User: The target is an alpha/beta hydrolase from an unclassified Acinetobacter, possibly just one domain of it.

Target sequence: MPWIQKNAPAKVDSKKTVLLGSSLGGLSSAYLALENPNQISHVVPLSGSFWWQNAPTDLPNGMSKIIRDKTSQPKQHWFITANSYESSRNNNELSILETSPIVAADLKSKGHDVHYQSYIGGHSYAVWQVALQDALKHFFVHK

Starting nanobody, numbered sequentially rather than by an antibody scheme: EVQLVESGGGVVQPGGSLRLSCVASRINYRLKIVAWYRQTPGNQRDWLATIVRNGDTFYADSVKGRFTVSRDNAKNTVYLQMNSLRPEDTALYYCRDLVRLYWGQGTLVTVSS

In silico complex, binder last:
């Protein structure tokens, strides 16, 4: 699914820009959205690679540090997903399933509007297609 | 070093409840981000729930609505309340500190009639 791997903005109306990506693209989408809060209003990290290290010893990952260090940012809307088989395989690591809820909570503590959703499945485009549909419905379809 | 210590496991009938506890072995180590896992023989540990610093909680779909993770900061303790237990919940249950990656030794939960 090539469009899920893109970090290109998708514009819904003149004031809403969605940035999305999967795996490393999910990590990149989160980073870019935090660096461009006035340009990116909605963010969909699908199975984001938030296990990426470069954090102080009091934090579980580097994204948590980036979020902690941001002050007075515009509110953004986040739909963060992880899949049930994306847990770490050994005792000395964290993976997507462990770190994605932490990133969601960190963003929520900074005043962002955050939805976290887990899915049954692995690191696959099939699950990400469903998750992206759910994210767009969540953001833009009234019920 | 710091170890986490689980307690509260045991044998319970289907439909029953148990409350597991997780503490740190050293009084000066403050639990911040704690996750619960379970493991059956021959399988990987399955993530169940996480509680973060501000008290927000996250759950695997398989346990959402039946399990509740909570914390008591005064006692430096994290809990897993397990309700409506089923035979497939039988497993060794672990808590894990996600900041320093400490594990507990596990506590056995058996659900059988």

Where is the site?

Reply: It spans two target loops, around Pro60 and Asn91, the helix from Glu98 to Ser109, and a strand carrying Tyr116. All structures and outcomes here are computed predictions, with nothing measured in a lab.

User: The first round mutates the binder's leucine 98 to alanine. This CDR3 residue rests on the target's Leu94 and Ile102. Is predicted association less stable?

Reply: Yes, it becomes less stable, and no reliable pose emerges. Alanine is probably too short to cover those hydrophobic residues.

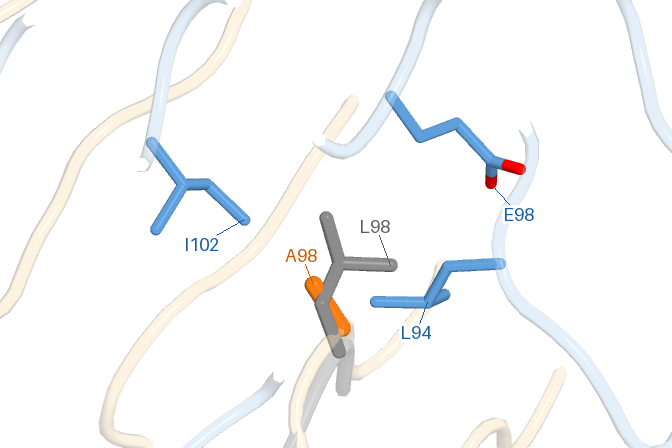
Leucine 98 to alanine near target Leu94 and Ile102, with the old side chain gray, the new one orange and target residues blue. Only one of the repeated predictions is pictured each time, with dashes for its possible hydrogen bonds; the text counts only contacts that most of the models share.

User: In CDR1, Ile33 touches the target's Pro60 and Ile102. Is isoleucine 33 to tryptophan an upgrade?

Reply: Yes, a predicted upgrade, and it becomes the incumbent. Trp33 keeps both contacts and adds Leu59, although binder Leu98 slips off Ile102. The broad ring likely covers this hydrophobic patch better.

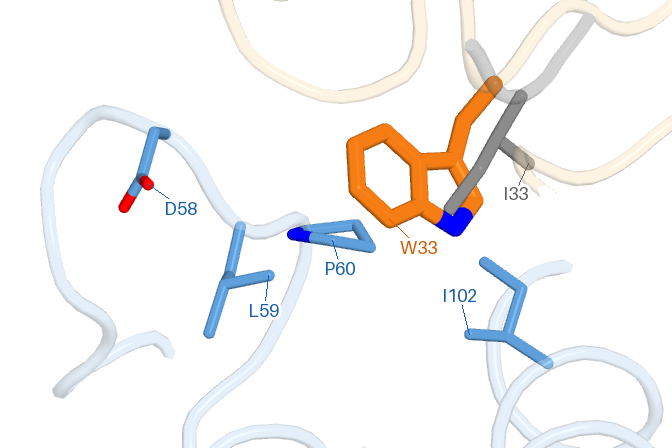
Isoleucine 33 to tryptophan, with target Leu59, Pro60 and Ile102.

User: Val52 in CDR2 sits against target Ile102. Does valine 52 to isoleucine reduce affinity?

Reply: No, predicted affinity seems steady, so valine stays. Ile52 meets the same partner, while binder Phe58 loses Ala105 and Tyr116. The extra carbon apparently buys nothing.

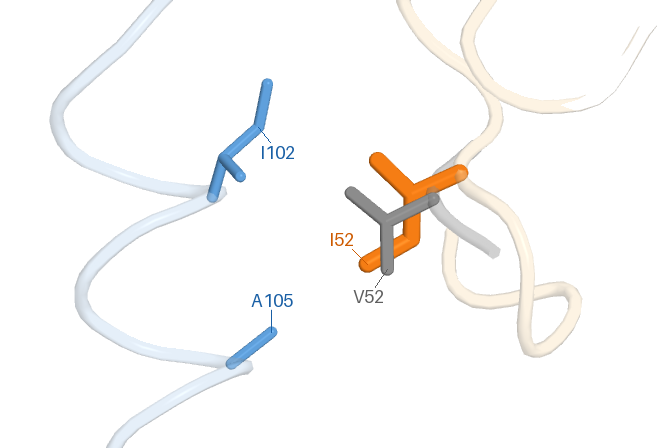
Valine 52 to isoleucine, with target Ile102 and Ala105.

User: CDR3's Arg96 hydrogen-bonds to target Ser88 and the backbone of Asn90, Asn91 and Glu93. How does arginine 96 to serine affect binding?

Reply: The predicted impact is strongly negative, with no trustworthy pose. Serine presumably lacks the reach and multiple hydrogen-bond donors to hold that loop.

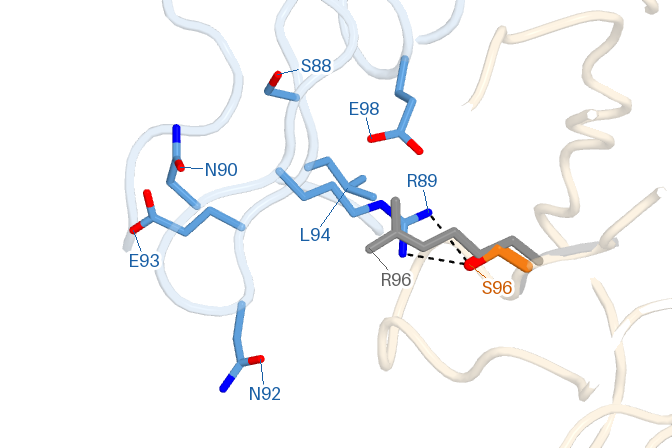
Arginine 96 to serine, with target Ser88, Asn90 and Glu93.

User: Phe58 in CDR2 lies on the target's Pro101, Ala105 and Tyr116. With phenylalanine 58 to isoleucine, is binding stronger or weaker?

Reply: Stronger in the prediction, and the mutation joins Trp33 in the incumbent. Ile58 contacts Ala104, Ala105 and Tyr116. The binder's Trp47 settles onto Pro101 and Tyr116, its Trp33 trades Ile102 for a hydrogen bond to Asp106, and its Tyr37 leaves Glu98. The compact branch may let the binder seat better on the helix.

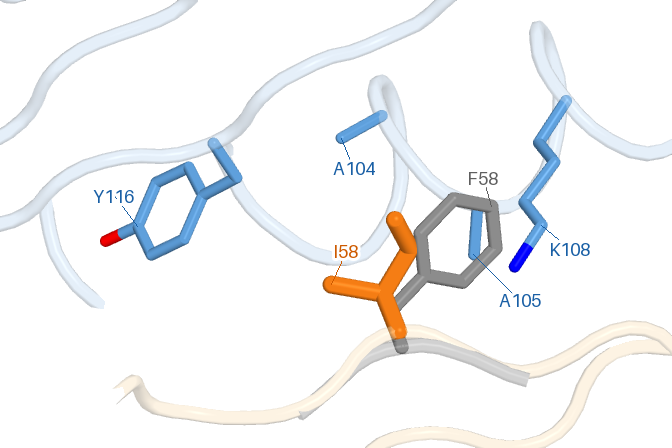
Phenylalanine 58 to isoleucine near target Ala104, Ala105 and Tyr116, with the old binder laid onto the new pose.

User: CDR3's Val99 nestles against target Asp58, Leu59 and Pro60. If I mutate valine 99 to leucine, does binding go down?

Reply: Yes, predicted binding drops sharply. Leu99 keeps Asp58 and Leu59 but loses Pro60, while binder Ile58 picks up Pro101. The longer side chain may fit the loop poorly.

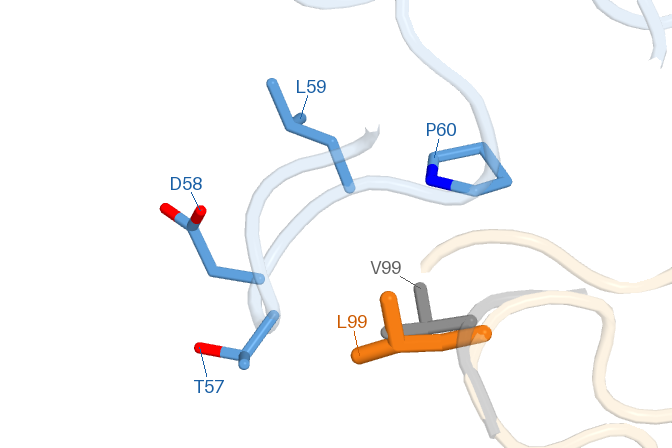
Valine 99 to leucine, with target Asp58, Leu59 and Pro60.

User: At the same valine, with its three loop contacts, does valine 99 to methionine destabilize association?

Reply: Yes, modelled association is much less stable. Met99 touches all three residues and binder Ile58 again gains Pro101, so contacts alone don't explain it. Valine's short, branched shape may be what matters.

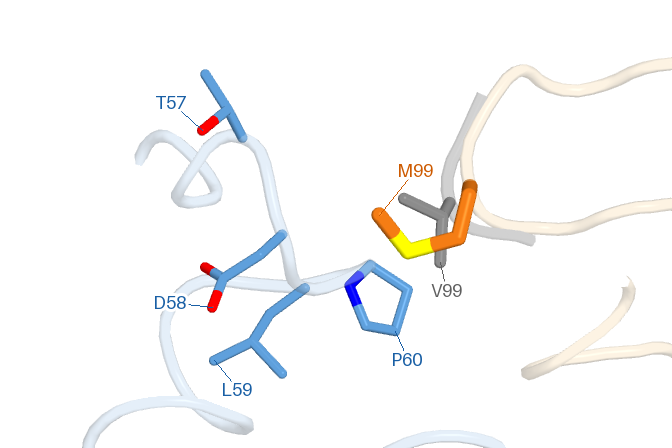
Valine 99 to methionine, with target Asp58, Leu59 and Pro60.

User: Binder Ile58 contacts Ala104, Ala105 and Tyr116. Is isoleucine 58 to tyrosine an upgrade?

Reply: No, it's a predicted downgrade. Tyr58 keeps Tyr116, touches Pro101 and hydrogen-bonds to its backbone, but leaves both alanines. Binder Trp47 shifts to Leu97, and Trp33 swaps Asp106 for Ile102. A ring here seems to undo the seating that isoleucine allows.

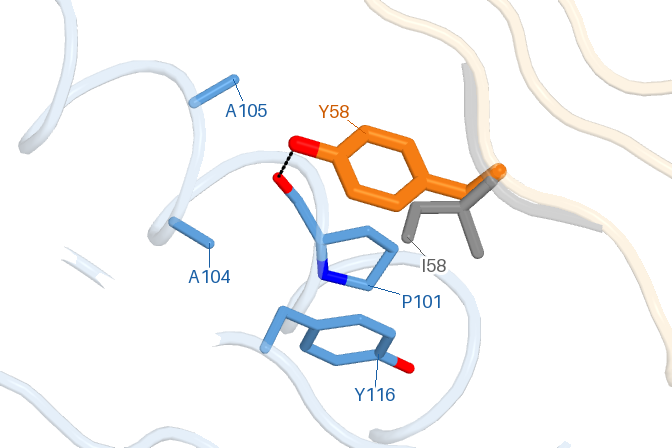
Isoleucine 58 to tyrosine near target Pro101, Ala104, Ala105 and Tyr116, with the old binder laid onto the new pose.

User: In CDR2, the backbone of Thr57 hydrogen-bonds to target Lys108. Does threonine 57 to tryptophan reduce affinity?

Reply: Yes, predicted affinity falls steeply. The backbone bond survives, but binder Asn54 loses its hold on Ser109. The bulky ring finds no partner and may disturb the CDR2 loop.

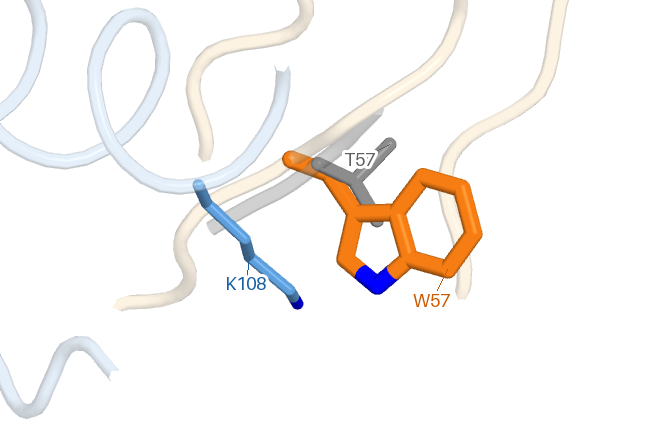
Threonine 57 to tryptophan, with target Lys108.

User: Its neighbour Asp56 touches target Ser109. What is the impact of aspartate 56 to tryptophan?

Reply: Most likely very negative for predicted binding. Trp56 touches Lys108 and Ser109, while the binder's Asn54 stops packing on Ser109 and its Leu101 leaves Glu93. Losing a negative charge near the lysine could be the cost, as could the bulk.

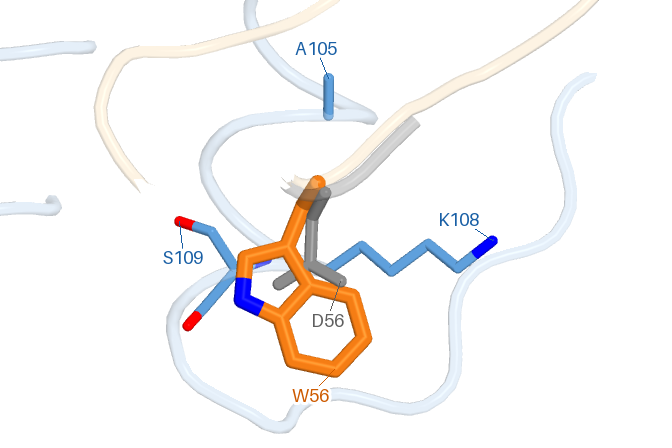
Aspartate 56 to tryptophan, with target Lys108 and Ser109.

User: Binder Arg96 now hydrogen-bonds to the backbone of Asn91. Does arginine 96 to histidine bind more strongly or more weakly?

Reply: Far more weakly, by prediction, and the pose is uncertain. Histidine can donate hydrogen bonds, but it is shorter and mostly neutral, so it probably cannot stand in for arginine.

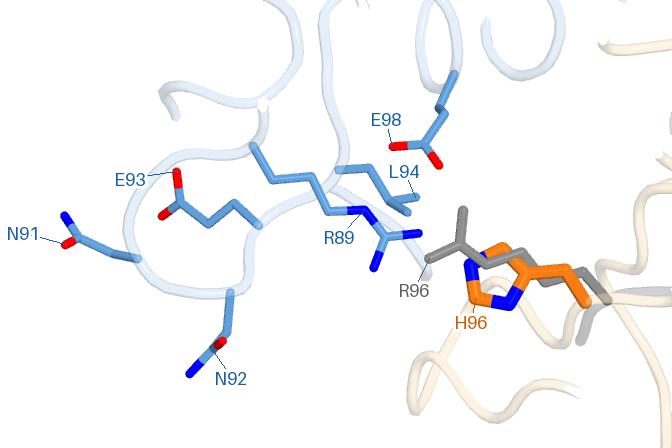
Arginine 96 to histidine, with target Asn91, Asn92 and Glu93.

User: Binder Leu98 currently touches Ile102. If I introduce leucine 98 to proline, does binding go down?

Reply: Yes, computed binding drops a long way. Pro98 touches Pro60 as well as Ile102, but binder Asp61 loses its hydrogen bond to Gln117. Like alanine, proline lacks leucine's reach, and it may also strain CDR3.

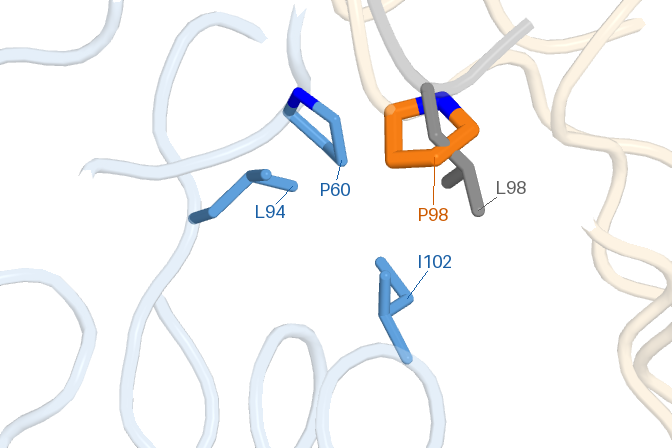
Leucine 98 to proline, with target Pro60, Leu94 and Ile102.

User: Asn54 in CDR2 leans on target Ser109 and hydrogen-bonds to its backbone. Does asparagine 54 to serine make association less stable?

Reply: No, predicted association becomes more stable, and the incumbent takes on Ser54. It only grazes Ser109, so the contacts don't account for the gain. Perhaps a smaller residue suits this turn.

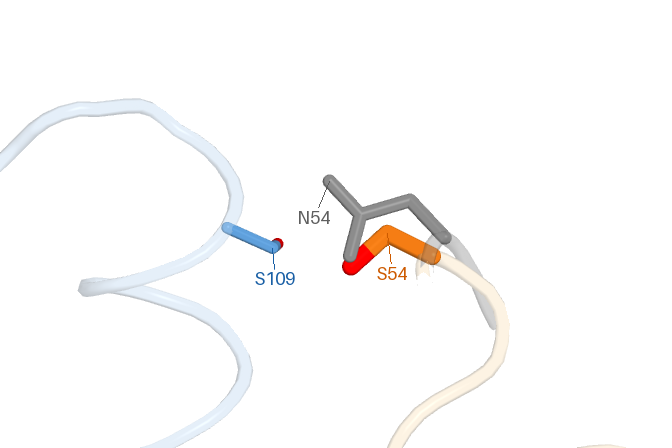
Asparagine 54 to serine, with target Ser109.

User: Binder Trp33 covers Leu59 and Pro60 and hydrogen-bonds to Asp106. Is reverting tryptophan 33 to isoleucine an upgrade?

Reply: No, it's a large predicted downgrade. Ile33 touches Pro60 and Ile102, giving up Leu59 and Asp106. The binder's Val99 also loses Leu59 and its Thr50 loses Ile102, though Leu98 gains Leu94. Tryptophan's breadth and ring NH probably both help.

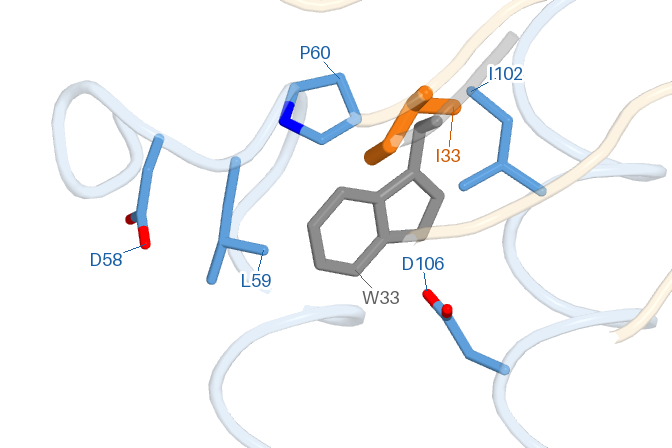
Tryptophan 33 to isoleucine, with target Leu59, Pro60, Ile102 and Asp106.

User: Binder Asp56 now lies against Lys108 and Ser109. Does aspartate 56 to phenylalanine reduce affinity?

Reply: Yes, expected affinity decreases greatly. Phe56 keeps both partners, so contacts offer no explanation. As with tryptophan, an uncharged ring seems ill suited to this polar end of the helix.

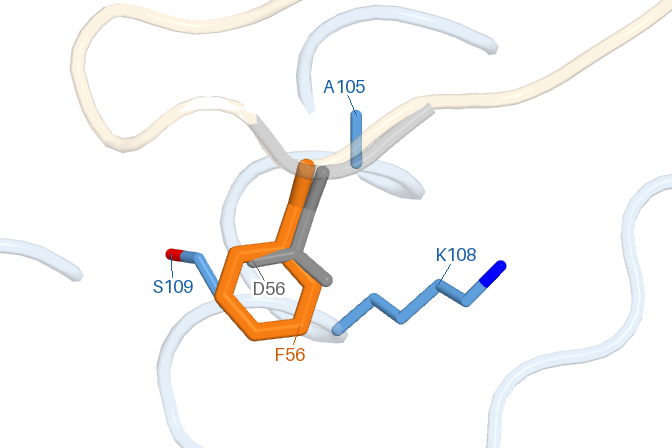
Aspartate 56 to phenylalanine, with target Lys108 and Ser109.

User: Binder Ile58 still meets Ala104, Ala105 and Tyr116. How would you describe the impact of isoleucine 58 to leucine?

Reply: Negative, the model suggests. Leu58 touches Pro101 and Tyr116 but neither alanine. The binder's Thr50 loses Ile102 and its Asp61 loses Gln117, though Arg45 bonds to Asn91. Since the two are isomers, branching next to the backbone likely matters.

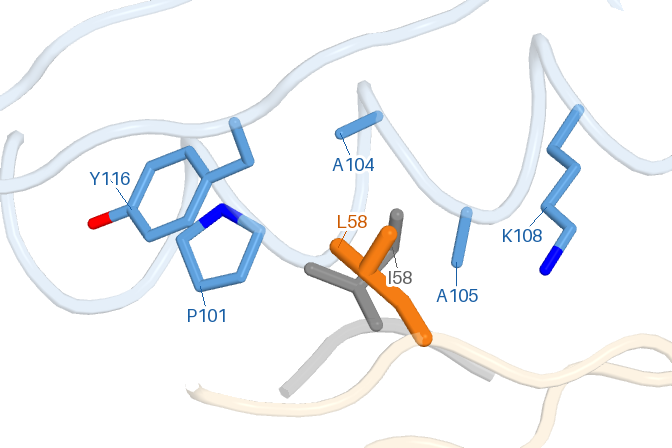
Isoleucine 58 to leucine, with target Pro101, Ala104, Ala105 and Tyr116.

User: Binder Val99 still sits on Asp58, Leu59 and Pro60. For valine 99 to asparagine, is the word stronger or weaker?

Reply: Weaker, as predicted. Asn99 hydrogen-bonds to the backbone of Asp58 but gives up the packing. It costs less than leucine or methionine did, yet a polar bond apparently can't replace valine's fit.

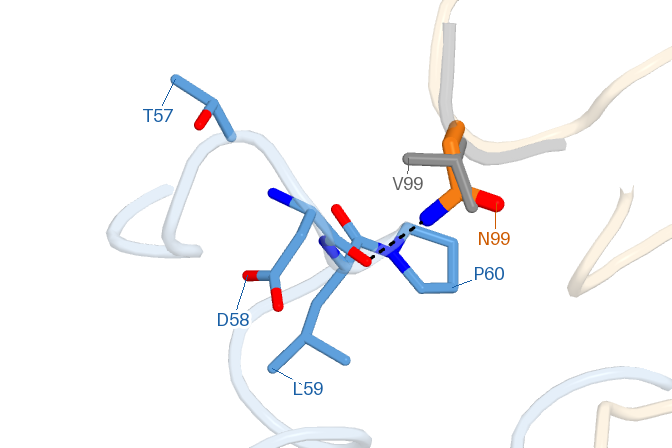
Valine 99 to asparagine, with target Asp58, Leu59 and Pro60.

User: Binder Arg96 still bonds to the Asn91 backbone. With arginine 96 to isoleucine, does binding go down?

Reply: Yes, predicted binding drops heavily, again without a dependable pose. Isoleucine's side chain cannot hydrogen-bond, which fits the idea that this loop needs a long donor.

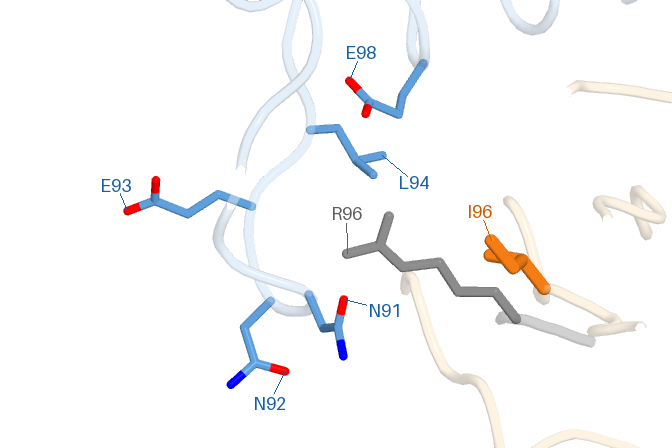
Arginine 96 to isoleucine, with target Asn91, Asn92 and Glu93.

User: Which design is best overall?

Reply: The one combining isoleucine 33 to tryptophan, phenylalanine 58 to isoleucine and asparagine 54 to serine. It is predicted to bind far better than the start, with a confidently modelled interface.

Final sequence: EVQLVESGGGVVQPGGSLRLSCVASRINYRLKWVAWYRQTPGNQRDWLATIVRSGDTIYADSVKGRFTVSRDNAKNTVYLQMNSLRPEDTALYYCRDLVRLYWGQGTLVTVSS

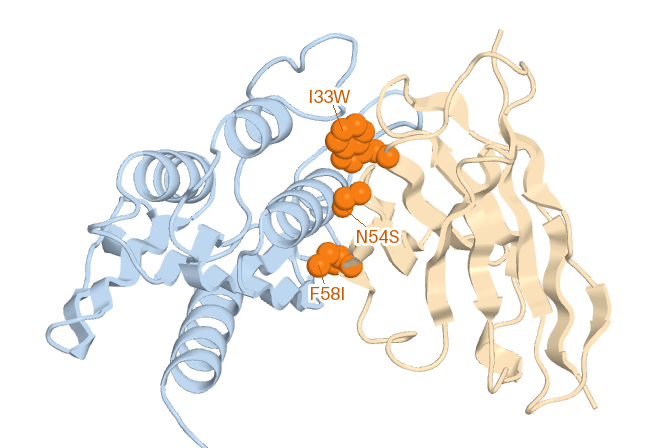
The whole final complex, with the target pale blue, the binder pale orange and side chains that differ from the start as orange spheres.

User: So what does this target want from a binder?

Reply: The predictions favor shape-matched hydrophobic packing, held by a few polar anchors. On the binder, that means broad Trp33 spanning Leu59, Pro60 and Asp106, compact Val99 on the same loop, Leu98 on Ile102, and branched Ile58 against Ala104, Ala105 and Tyr116. Long, charged Arg96 should reach the Asn91 backbone. Near Lys108 and Ser109, the small polar residues Ser54, Asp56 and Thr57 fare best, while position 52 accepts valine or isoleucine.

They argue against aromatic rings at binder positions 56 to 58, leucine at 58, longer or polar residues at 99, alanine or proline at 98, and shorter substitutes for Arg96.